User: The target is ADP-ribose pyrophosphatase from Planctomycetota: MGYTYEYPRPAVCVDCVVFGLPETDTSRPPASPDVLLIQRGRPPFAGMWALPGGFVDIDEPLEAAAARELEEETGIRGAALEVAGVYGAPGRDPRGRTISIVYRALVWKSAHSPQGGDDAAKAQWFSLSALPPMAFDHNQIVKEITENLRRDIRTRPFGRELLPDSFTISELRRVYEIMLGCPVSARKLQSFLLKVGVIEPAEQAHSAPVETPTLGRRRKLFRFCSAVYEELARSGFTPEAFAGM

The starting minibinder is: SSLDDFTPEELARIRELLRERGYDNPEAEFAAPDEDFSGDDAEAASGPLSPADYKLLWRLFYAIFYA

In silico complex, binder last:
């Protein structure tokens, strides 16, 4: 049984542009991130590649729908999803009028296996330079969301979701080298980010016992200053703004 | 050529902000080889910056490490 409404309305769906970083790649320059696609099993566009996604359930918040569809179709859990665009051209979906709320995430490829026991061709990483023909308007979506990501790395800090709460400068540098596609000086990165207040020592203040020589050589740990990071990352579309939708 | 994306006013503001944060000669320090940086100087923290000033300094960071 359907719903009856006073006015016609579009259906709402979500789609996820998930960028996978090559954690184990030591190439110079590092390989750029790949994007995660699924192969459609049903019309329209049966057999074509598409972004993970689907319709939002009537009582479901948008971010919950994005996380659910991503896990169901690819097995990925716990990705930090950020609203990255809205796509509602009237003819984008041959099934009827739809609006897609598009989410973006950065993940390590090595931490996620898209083969969660489903059909062999269900989910796969693709190079951004060799994308297949895709269903719906998804080629356009990937192109535009990738361009937006590249702009974001030029204007704000990035990568917190790829790092533990406390991290070494080597771990931070690796994220920056992959995303920027060039070598990054660890010492310049550390000095700059500390002096402008984007990172801070993540103190061994918890003073956990360590089985190390008593000499002063030890891991230096850092963390992002949350207030600074969040202010700089604010785009006008925050997860909290969409959590109740 | 990366610095060409900044106006003269933006460059003046960047120099002011960096000097407040302990870069006595920002142009020389950013051009210097890696062996000239000291991790010890990196521990000094200044007070908060405005969001616009942070974004301006972040744009500079990208310019000096991407080129």
């Amino acid at each position: 049984m359907g719903y009856t409404y006073e006015y016609p309305r579009p259906a709402v769906c979500v789609d996820c542009v998930v960028f996978g970083l090559p954690e184990t790649d030591t190439s110079r320059p590092p390989a750029s991130p790949d994007v995660l696609l699924i192969q459609r099993g049903r019309p329209p566009f049966a057999g074509m590649w598409a972004l993970p996604g689907g319709f939002v359930d009537i009582d479901e918040p948008l971010e919950a729908a994005a996380a659910r569809e991503l896990e169901e179709e690819t097995g990925i859990r716990g990705a930090a999803l950020e609203v990255a665009g809205v796509y509602g051209a009237p003819g984008r979906d041959p099934r009827g009028r739809t609006i897609s709320i598009v989410y973006r995430a950065l993940v390590w490829k090595s931490a996620h296996s898209p083969q969660g026991g489903d059909d062999a061709a269900k989910a796969q990483w693709f190079s951004l330079s060799a994308l297949p023909p895709m269903a719906f308007d998804h080629n356009q979506i990937v192109k535009e969301i990738t361009e937006n990501l590249r702009r974001d790395i030029r204007t704000r800090p990035f990568g917190r979701e790829l790092l533990p709460d406390s991290f070494t400068i080597s771990e931070l540098r690796r994220v920056y080298e992959i995303m920027l596609g060039c070598p990054v000086s660890a010492r310049k990165l550390q000095s700059f980010l500390l002096k402008v207040g984007v990172i801070e020592p993540a103190e061994q203040a918890h003073s956990a016992p360590v089985e190390t020589p008593t000499l002063g050589r030890r891991r230096k740990l850092f963390r992002f200053c949350s207030a600074v990071y969040e202010e700089l990352a604010r785009s006008g579309f925050t997860p909290e703004a969409f959590a109740g939708m | 050529s990366s610095l060409d994306d900044f106006t003269p006013e933006e460059l003046a503001r960047i120099r002011e902000l960096l000097r407040e944060r302990g870069y006595d000669n920002p142009e020389a320090e950013f051009a210097a080889p890696d062996e000239d940086f000291s991790g010890d100087d990196a521990e000094a923290a200044s007070g908060p910056l405005s969001p616009a000033d942070y974004k301006l300094l972040w744009r500079l960071f990208y310019a000096i490490f991407y080129a």

All structures and binding effects here are computed and would need experiments to confirm them.

What do the binder edits Y23E, E43S and K55R do?

Model: Loop residue Y23 hydrogen-bonds to target S191 and rests against K195, while binder E43 and K55 only graze the target. The mutant comes out behind the start in the prediction, with no reliable placement. Losing the tyrosine's packing may contribute.

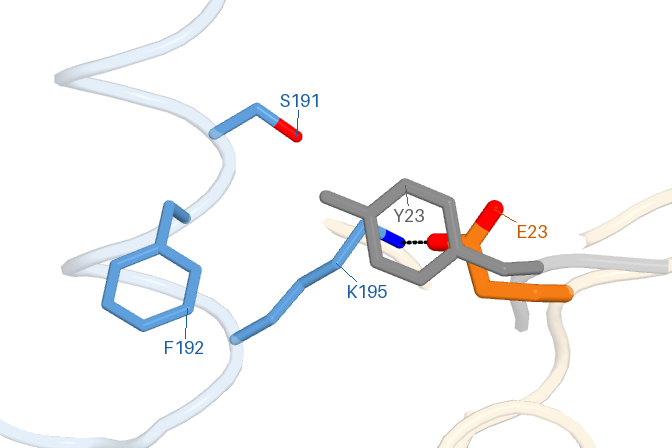
Y23E near target S191, F192 and K195, with the old side chain gray, the new one orange and target residues blue. Dashes in these pictures mark polar contacts in a single prediction; a bond that most other predictions lack is treated as absent in the text.

User: What about G22S, D34T and Y54M?

Model: In the loops, G22 brushes target K195 and D34 hydrogen-bonds to target S185. Y54, in helix 3, lies against target V198 and L232. The modelled interaction gets much weaker than the start's. No clear pose emerges, so the cause is uncertain.

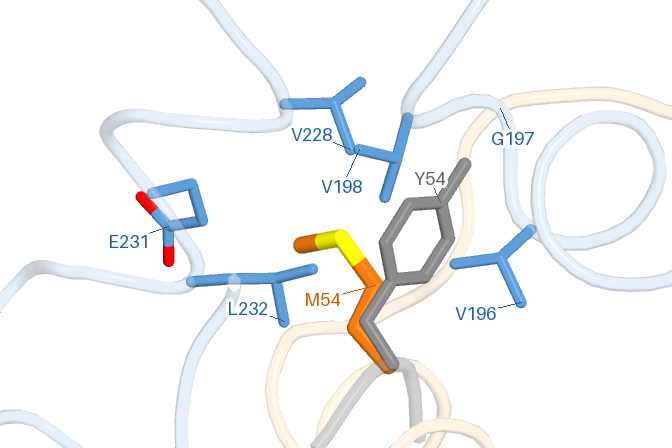
Y54M near target V198, V228 and L232.

User: And R21N, R59K and F61D?

Model: R21, in helix 1, leans on target K195. In helix 3, R59 skims target R154 and F61 covers target L189 and F192. The edits are predicted to be very harmful. Placement becomes uncertain, plausibly because aspartate brings charge to a greasy patch.

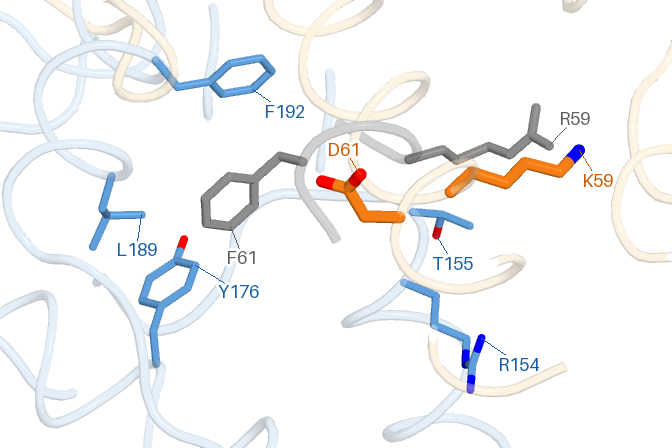
F61D and R59K, laid onto the earlier pose, near target R154, L189 and F192.

User: How do L18F, K55R and Y66F fare?

Model: L18, in helix 1, has no lasting contact. In helix 3, K55 grazes target T155 and Y66 meets target L180 and C182. This mutant comes out ahead in the prediction and becomes the best design so far, carrying all three edits forward. F18 reaches target F192 and V196, R55 hydrogen-bonds to target S235, and F66 keeps target L180. The added hydrophobic packing may help, though no edit is isolated.

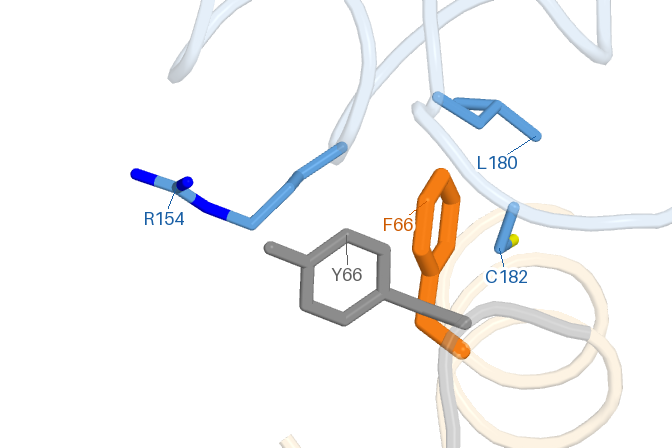
Y66F near target R154, L180 and C182.

User: What happens with E20A, E35D and D41S?

Model: Only loop residue D41 engages the target, hydrogen-bonding to its Q190 and forming a salt bridge with its K220. The modelled interaction gets much weaker, with no dependable pose. Those polar links may matter in this combination, but D41S cannot be blamed alone.

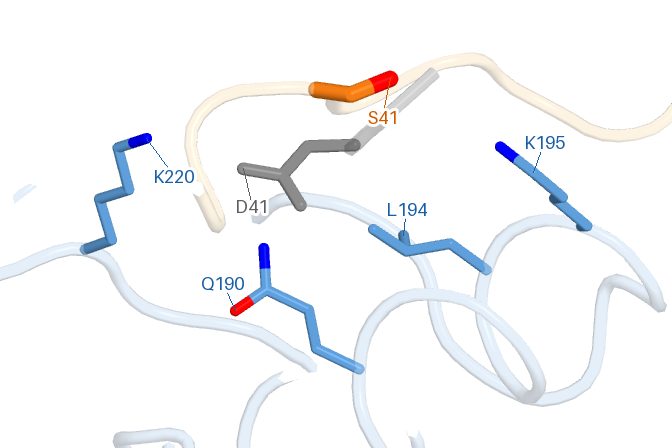
D41S near target Q190 and K220.

User: What about F18E, E43P and Y54E?

Model: F18 touches target F192 and V196, loop residue E43 touches target P201, and Y54 touches target V196, V228 and L232. The set is predicted to be harmful. The binder docks differently, pairing E18 with target R173 and E54 with target R187 and K188. These salt bridges apparently cannot replace the aromatic packing.

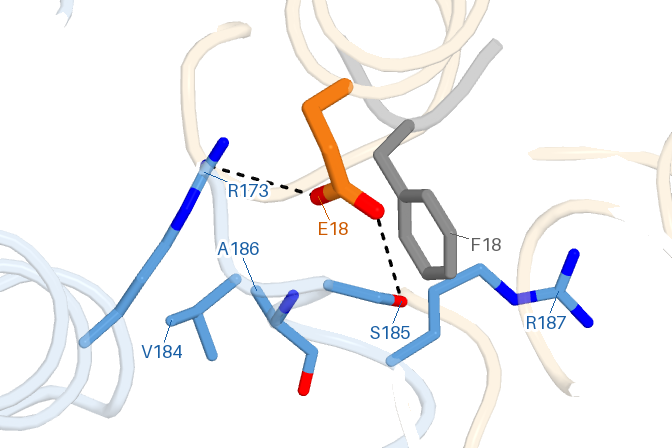
F18E, with the old binder laid onto the new pose, near target R173, S185 and A186.

User: And Y23Q, W58E and Y62W?

Model: Y23 contacts target S191 and K195. In helix 3, Y62 rests on target R154, while W58 nestles among target T155 to F158, Y176 and L193 and hydrogen-bonds to the target backbone. The mutant falls far behind in the prediction and has no trustworthy placement. Swapping a large ring for a charge in that pocket is a likely contributor.

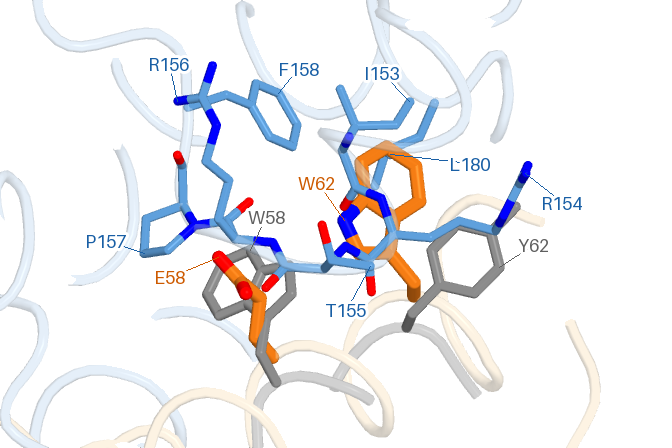
W58E and Y62W, laid onto the earlier pose, near target R154, R156 and F158.

User: What do R21K, D41K and F65L do?

Model: R21 hydrogen-bonds with target K195, D41 links to target Q190 and K220, and F65, in helix 3, lies on target V184, K188 and L189. The modelled interaction becomes much weaker and the pose unclear. Repulsion from target K220 and reduced packing are both possible causes.

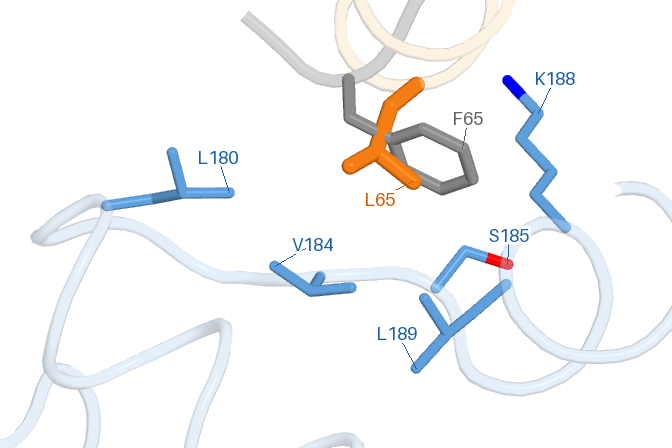
F65L near target V184, K188 and L189.

User: How about R21N, F37V and P51R?

Model: R21 holds target K195, loop residue F37 lies along target R187, K188 and S191, and P51, in helix 3, meets target E231. These edits are predicted to be very harmful. No reliable pose explains why, though shorter side chains at 21 and 37 may not reach their partners.

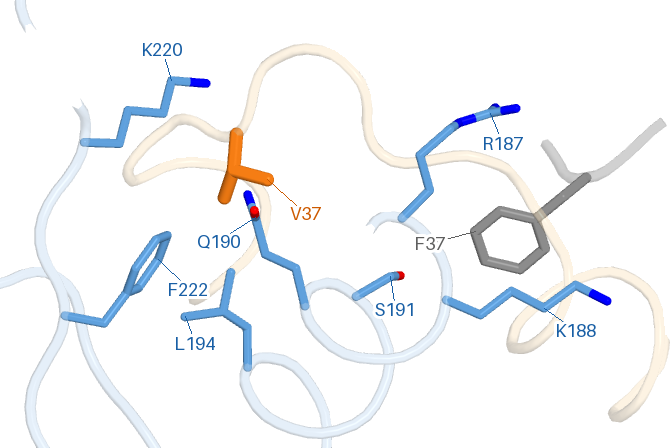
F37V, laid onto the earlier pose, near target R187, K188 and S191.

User: And F18L, P26F and Y62E?

Model: F18 contacts target F192 and V196, Y62 contacts target R154, and P26, in helix 2, has no steady partner. The mutant comes out about level in the prediction and is not kept. L18 and F26 make no lasting contact, while E62 forms a salt bridge with target R154. That bridge and new hydrogen bonds from binder residues 21 to 23 may offset the lost packing.

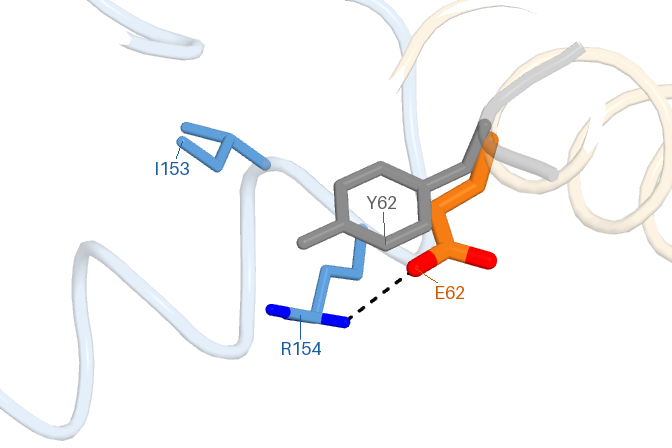
Y62E near target I153 and R154.

User: What comes of A44S, Y62W and F66P?

Model: Loop residue A44 shares a backbone hydrogen bond with target L194, Y62 touches target R154, and F66 touches target L180. The modelled interaction gets weaker. The pose shifts, S44 loses the bond, P66 disengages, and W62 moves to target L180 and V184. Proline may disturb the helix end while tryptophan's bulk reseats it.

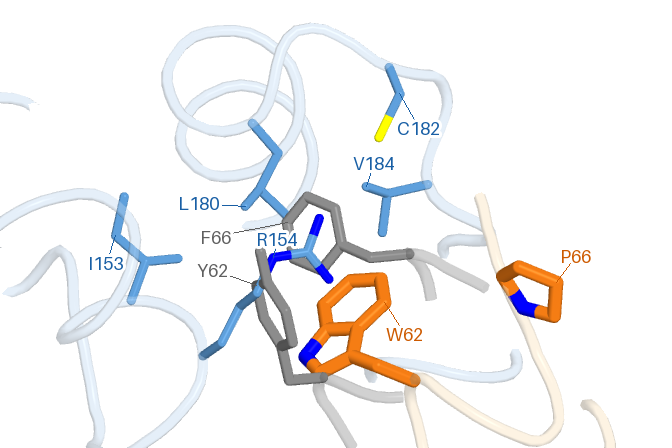
Y62W and F66P near target R154, L180 and V184.

User: What about Y23M, D36A and S50P?

Model: All lie in loops, and only Y23 has steady partners, target S191 and K195. The mutant comes out far ahead in the prediction and, with all three edits, becomes the best design so far. M23 packs against target K195 without the old hydrogen bond, and binder F65 gains target F192. These contacts hardly explain so large a gain; proline might steady the entry to helix 3.

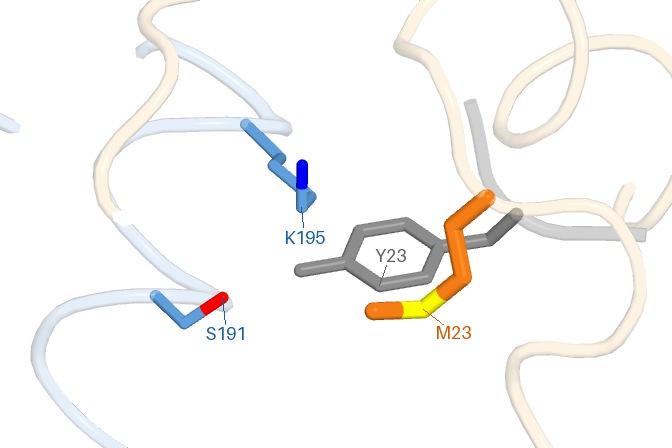
Y23M near target S191 and K195.

User: And D5G, D41S and A42D?

Model: Among these loop residues, D5 has no stable contact, D41 engages target Q190, L194 and K220, and A42 brushes target L194 and K195. The edits are predicted to be harmless but are not adopted. S41 loses the polar links, while binder D40 pairs with target R187 and binder G39 hydrogen-bonds to target S191. Neighbors may compensate here, unlike in the earlier D41S mutant.

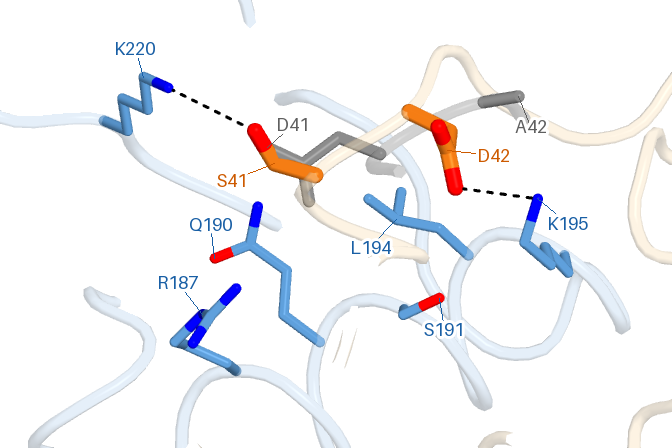
D41S and A42D near target Q190, L194 and K220.

User: How do E35D, A42D and Y62E fare?

Model: E35 has no steady partner, A42 skims the target, and Y62 hydrogen-bonds to target R154 and touches L180. This mutant comes out behind in the prediction. D42 gains a salt bridge with target K220, but E62 merely rests on target R154, forming no bridge this time. Glutamate there seems to depend on context.

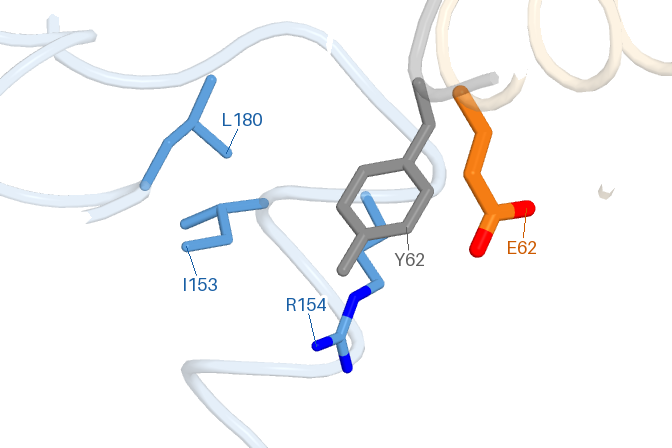
Y62E near target I153, R154 and L180.

User: What about G39V, A44L and L57M?

Model: Loop residue G39 grazes target R187 and S191, A44 bonds to the backbone of target L194, and L57, in helix 3, meets target V196. The modelled interaction weakens. M57 keeps its partner, V39 has none, and L44 trades the backbone bond for contact with target P201. Bulkier residues may fit this loop poorly.

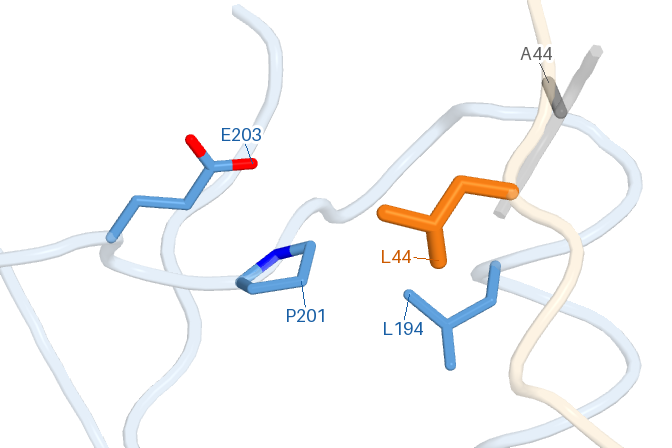
A44L, with the old binder laid onto the new pose, near target L194 and P201.

User: And F30Y, F61I and F66Y?

Model: F30, in helix 2, covers target K188, S191 and F192. F61 sits among target Y176, L189, F192 and L193, and F66 touches target L180. The combination is predicted to be very harmful. Y30 keeps only its backbone bond to target K188, I61 loses target Y176 and L189 while gaining V196, and Y66 moves to target C182. This surface probably suits phenylalanine's flat, nonpolar ring.

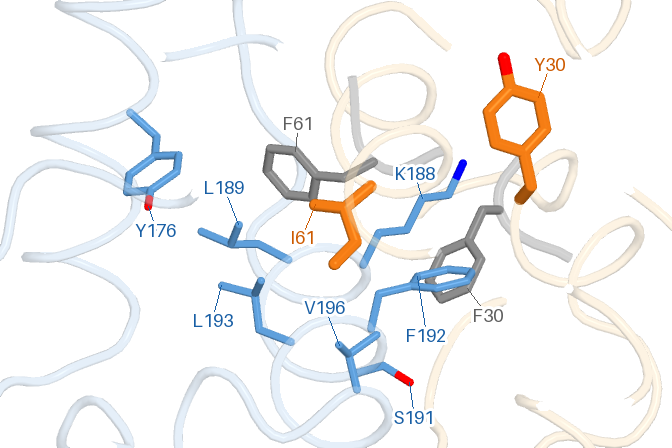
F61I and F30Y near target Y176, K188, L189 and F192.

User: What do F37S, F61Y and Y62F do?

Model: F37 lines target R187, K188 and S191, F61 fills the patch around target F192, and Y62 hydrogen-bonds to target R154. The modelled interaction gets far weaker, leaving no convincing pose. Lost packing at 37, a buried hydroxyl at 61 or a missing one at 62 could each contribute.

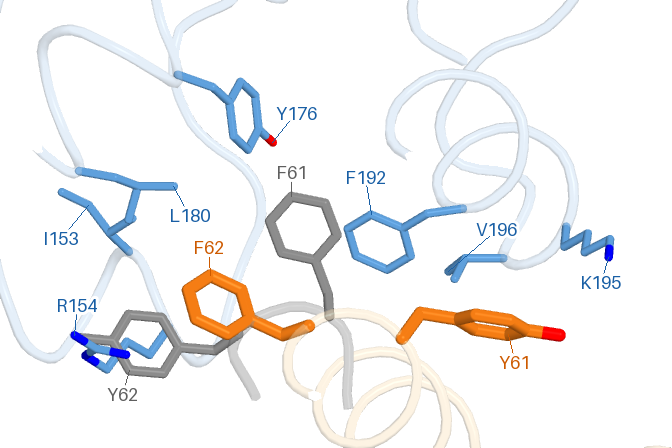
F61Y and Y62F near target R154, Y176 and F192.

User: How about E29D, F30L and E35D?

Model: In helix 2, E29 brushes target K188 and F30 spans target K188, S191 and F192. Binder E35 has no lasting contact. The mutant lands far behind in the prediction. Neither aspartate engages, and L30 keeps its backbone bond but packs only against target F192, again suggesting that the ring's coverage matters.

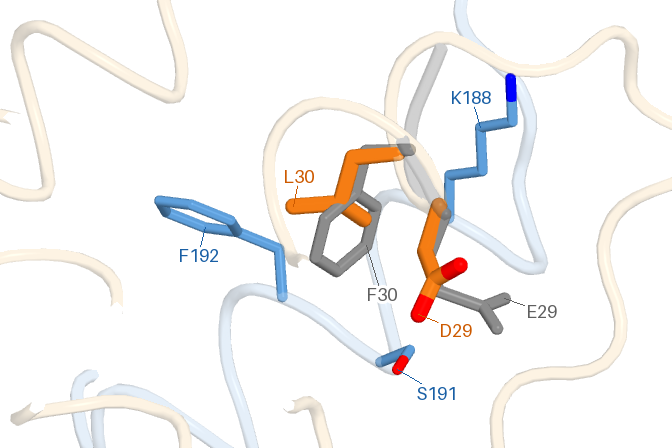
F30L and E29D near target K188, S191 and F192.

User: Which design is best overall, and what does this target want?

Model: The best carries L18F, Y23M, D36A, S50P, K55R and Y66F, and comes out far ahead of the start in the prediction: SSLDDFTPEELARIRELFRERGMDNPEAEFAAPDEAFSGDDAEAASGPLPPADYRLLWRLFYAIFFA

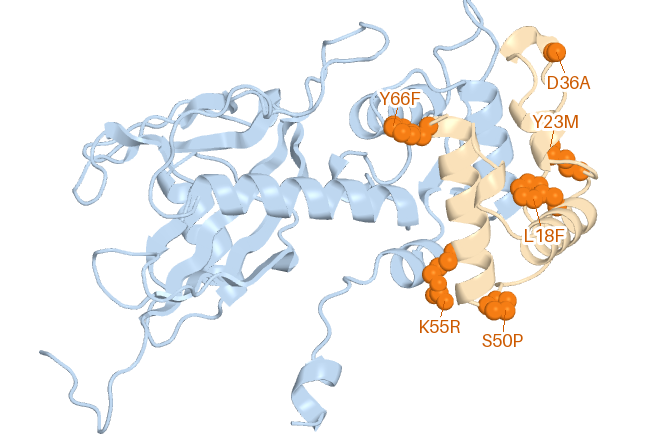
The final complex, with the target pale blue, the binder pale orange and side chains that differ from the start as orange spheres.

Because edits come in groups, individual preferences are inferences. The predictions favor an aromatic face on helix 3: W58 in the pocket by target R156 and F158, F61 and F65 over target L189 and F192, Y54 against target V196 and L232, and F66 on target L180. Position 62 seems to suit a polar partner for target R154, with tyrosine more dependable than glutamate.

Elsewhere, they favor F30 and F37 along target K188 and S191, and F18, R21 and M23 around target K195, though leucine at 18 is tolerated in one combination. A small A44 preserves the backbone bond to target L194, and loop aspartates complement the target's nearby positive charges.

The predictions argue against putting charge into the hydrophobic contacts, shrinking the central phenylalanines or adding hydroxyls to them, and crowding the loop around binder A44.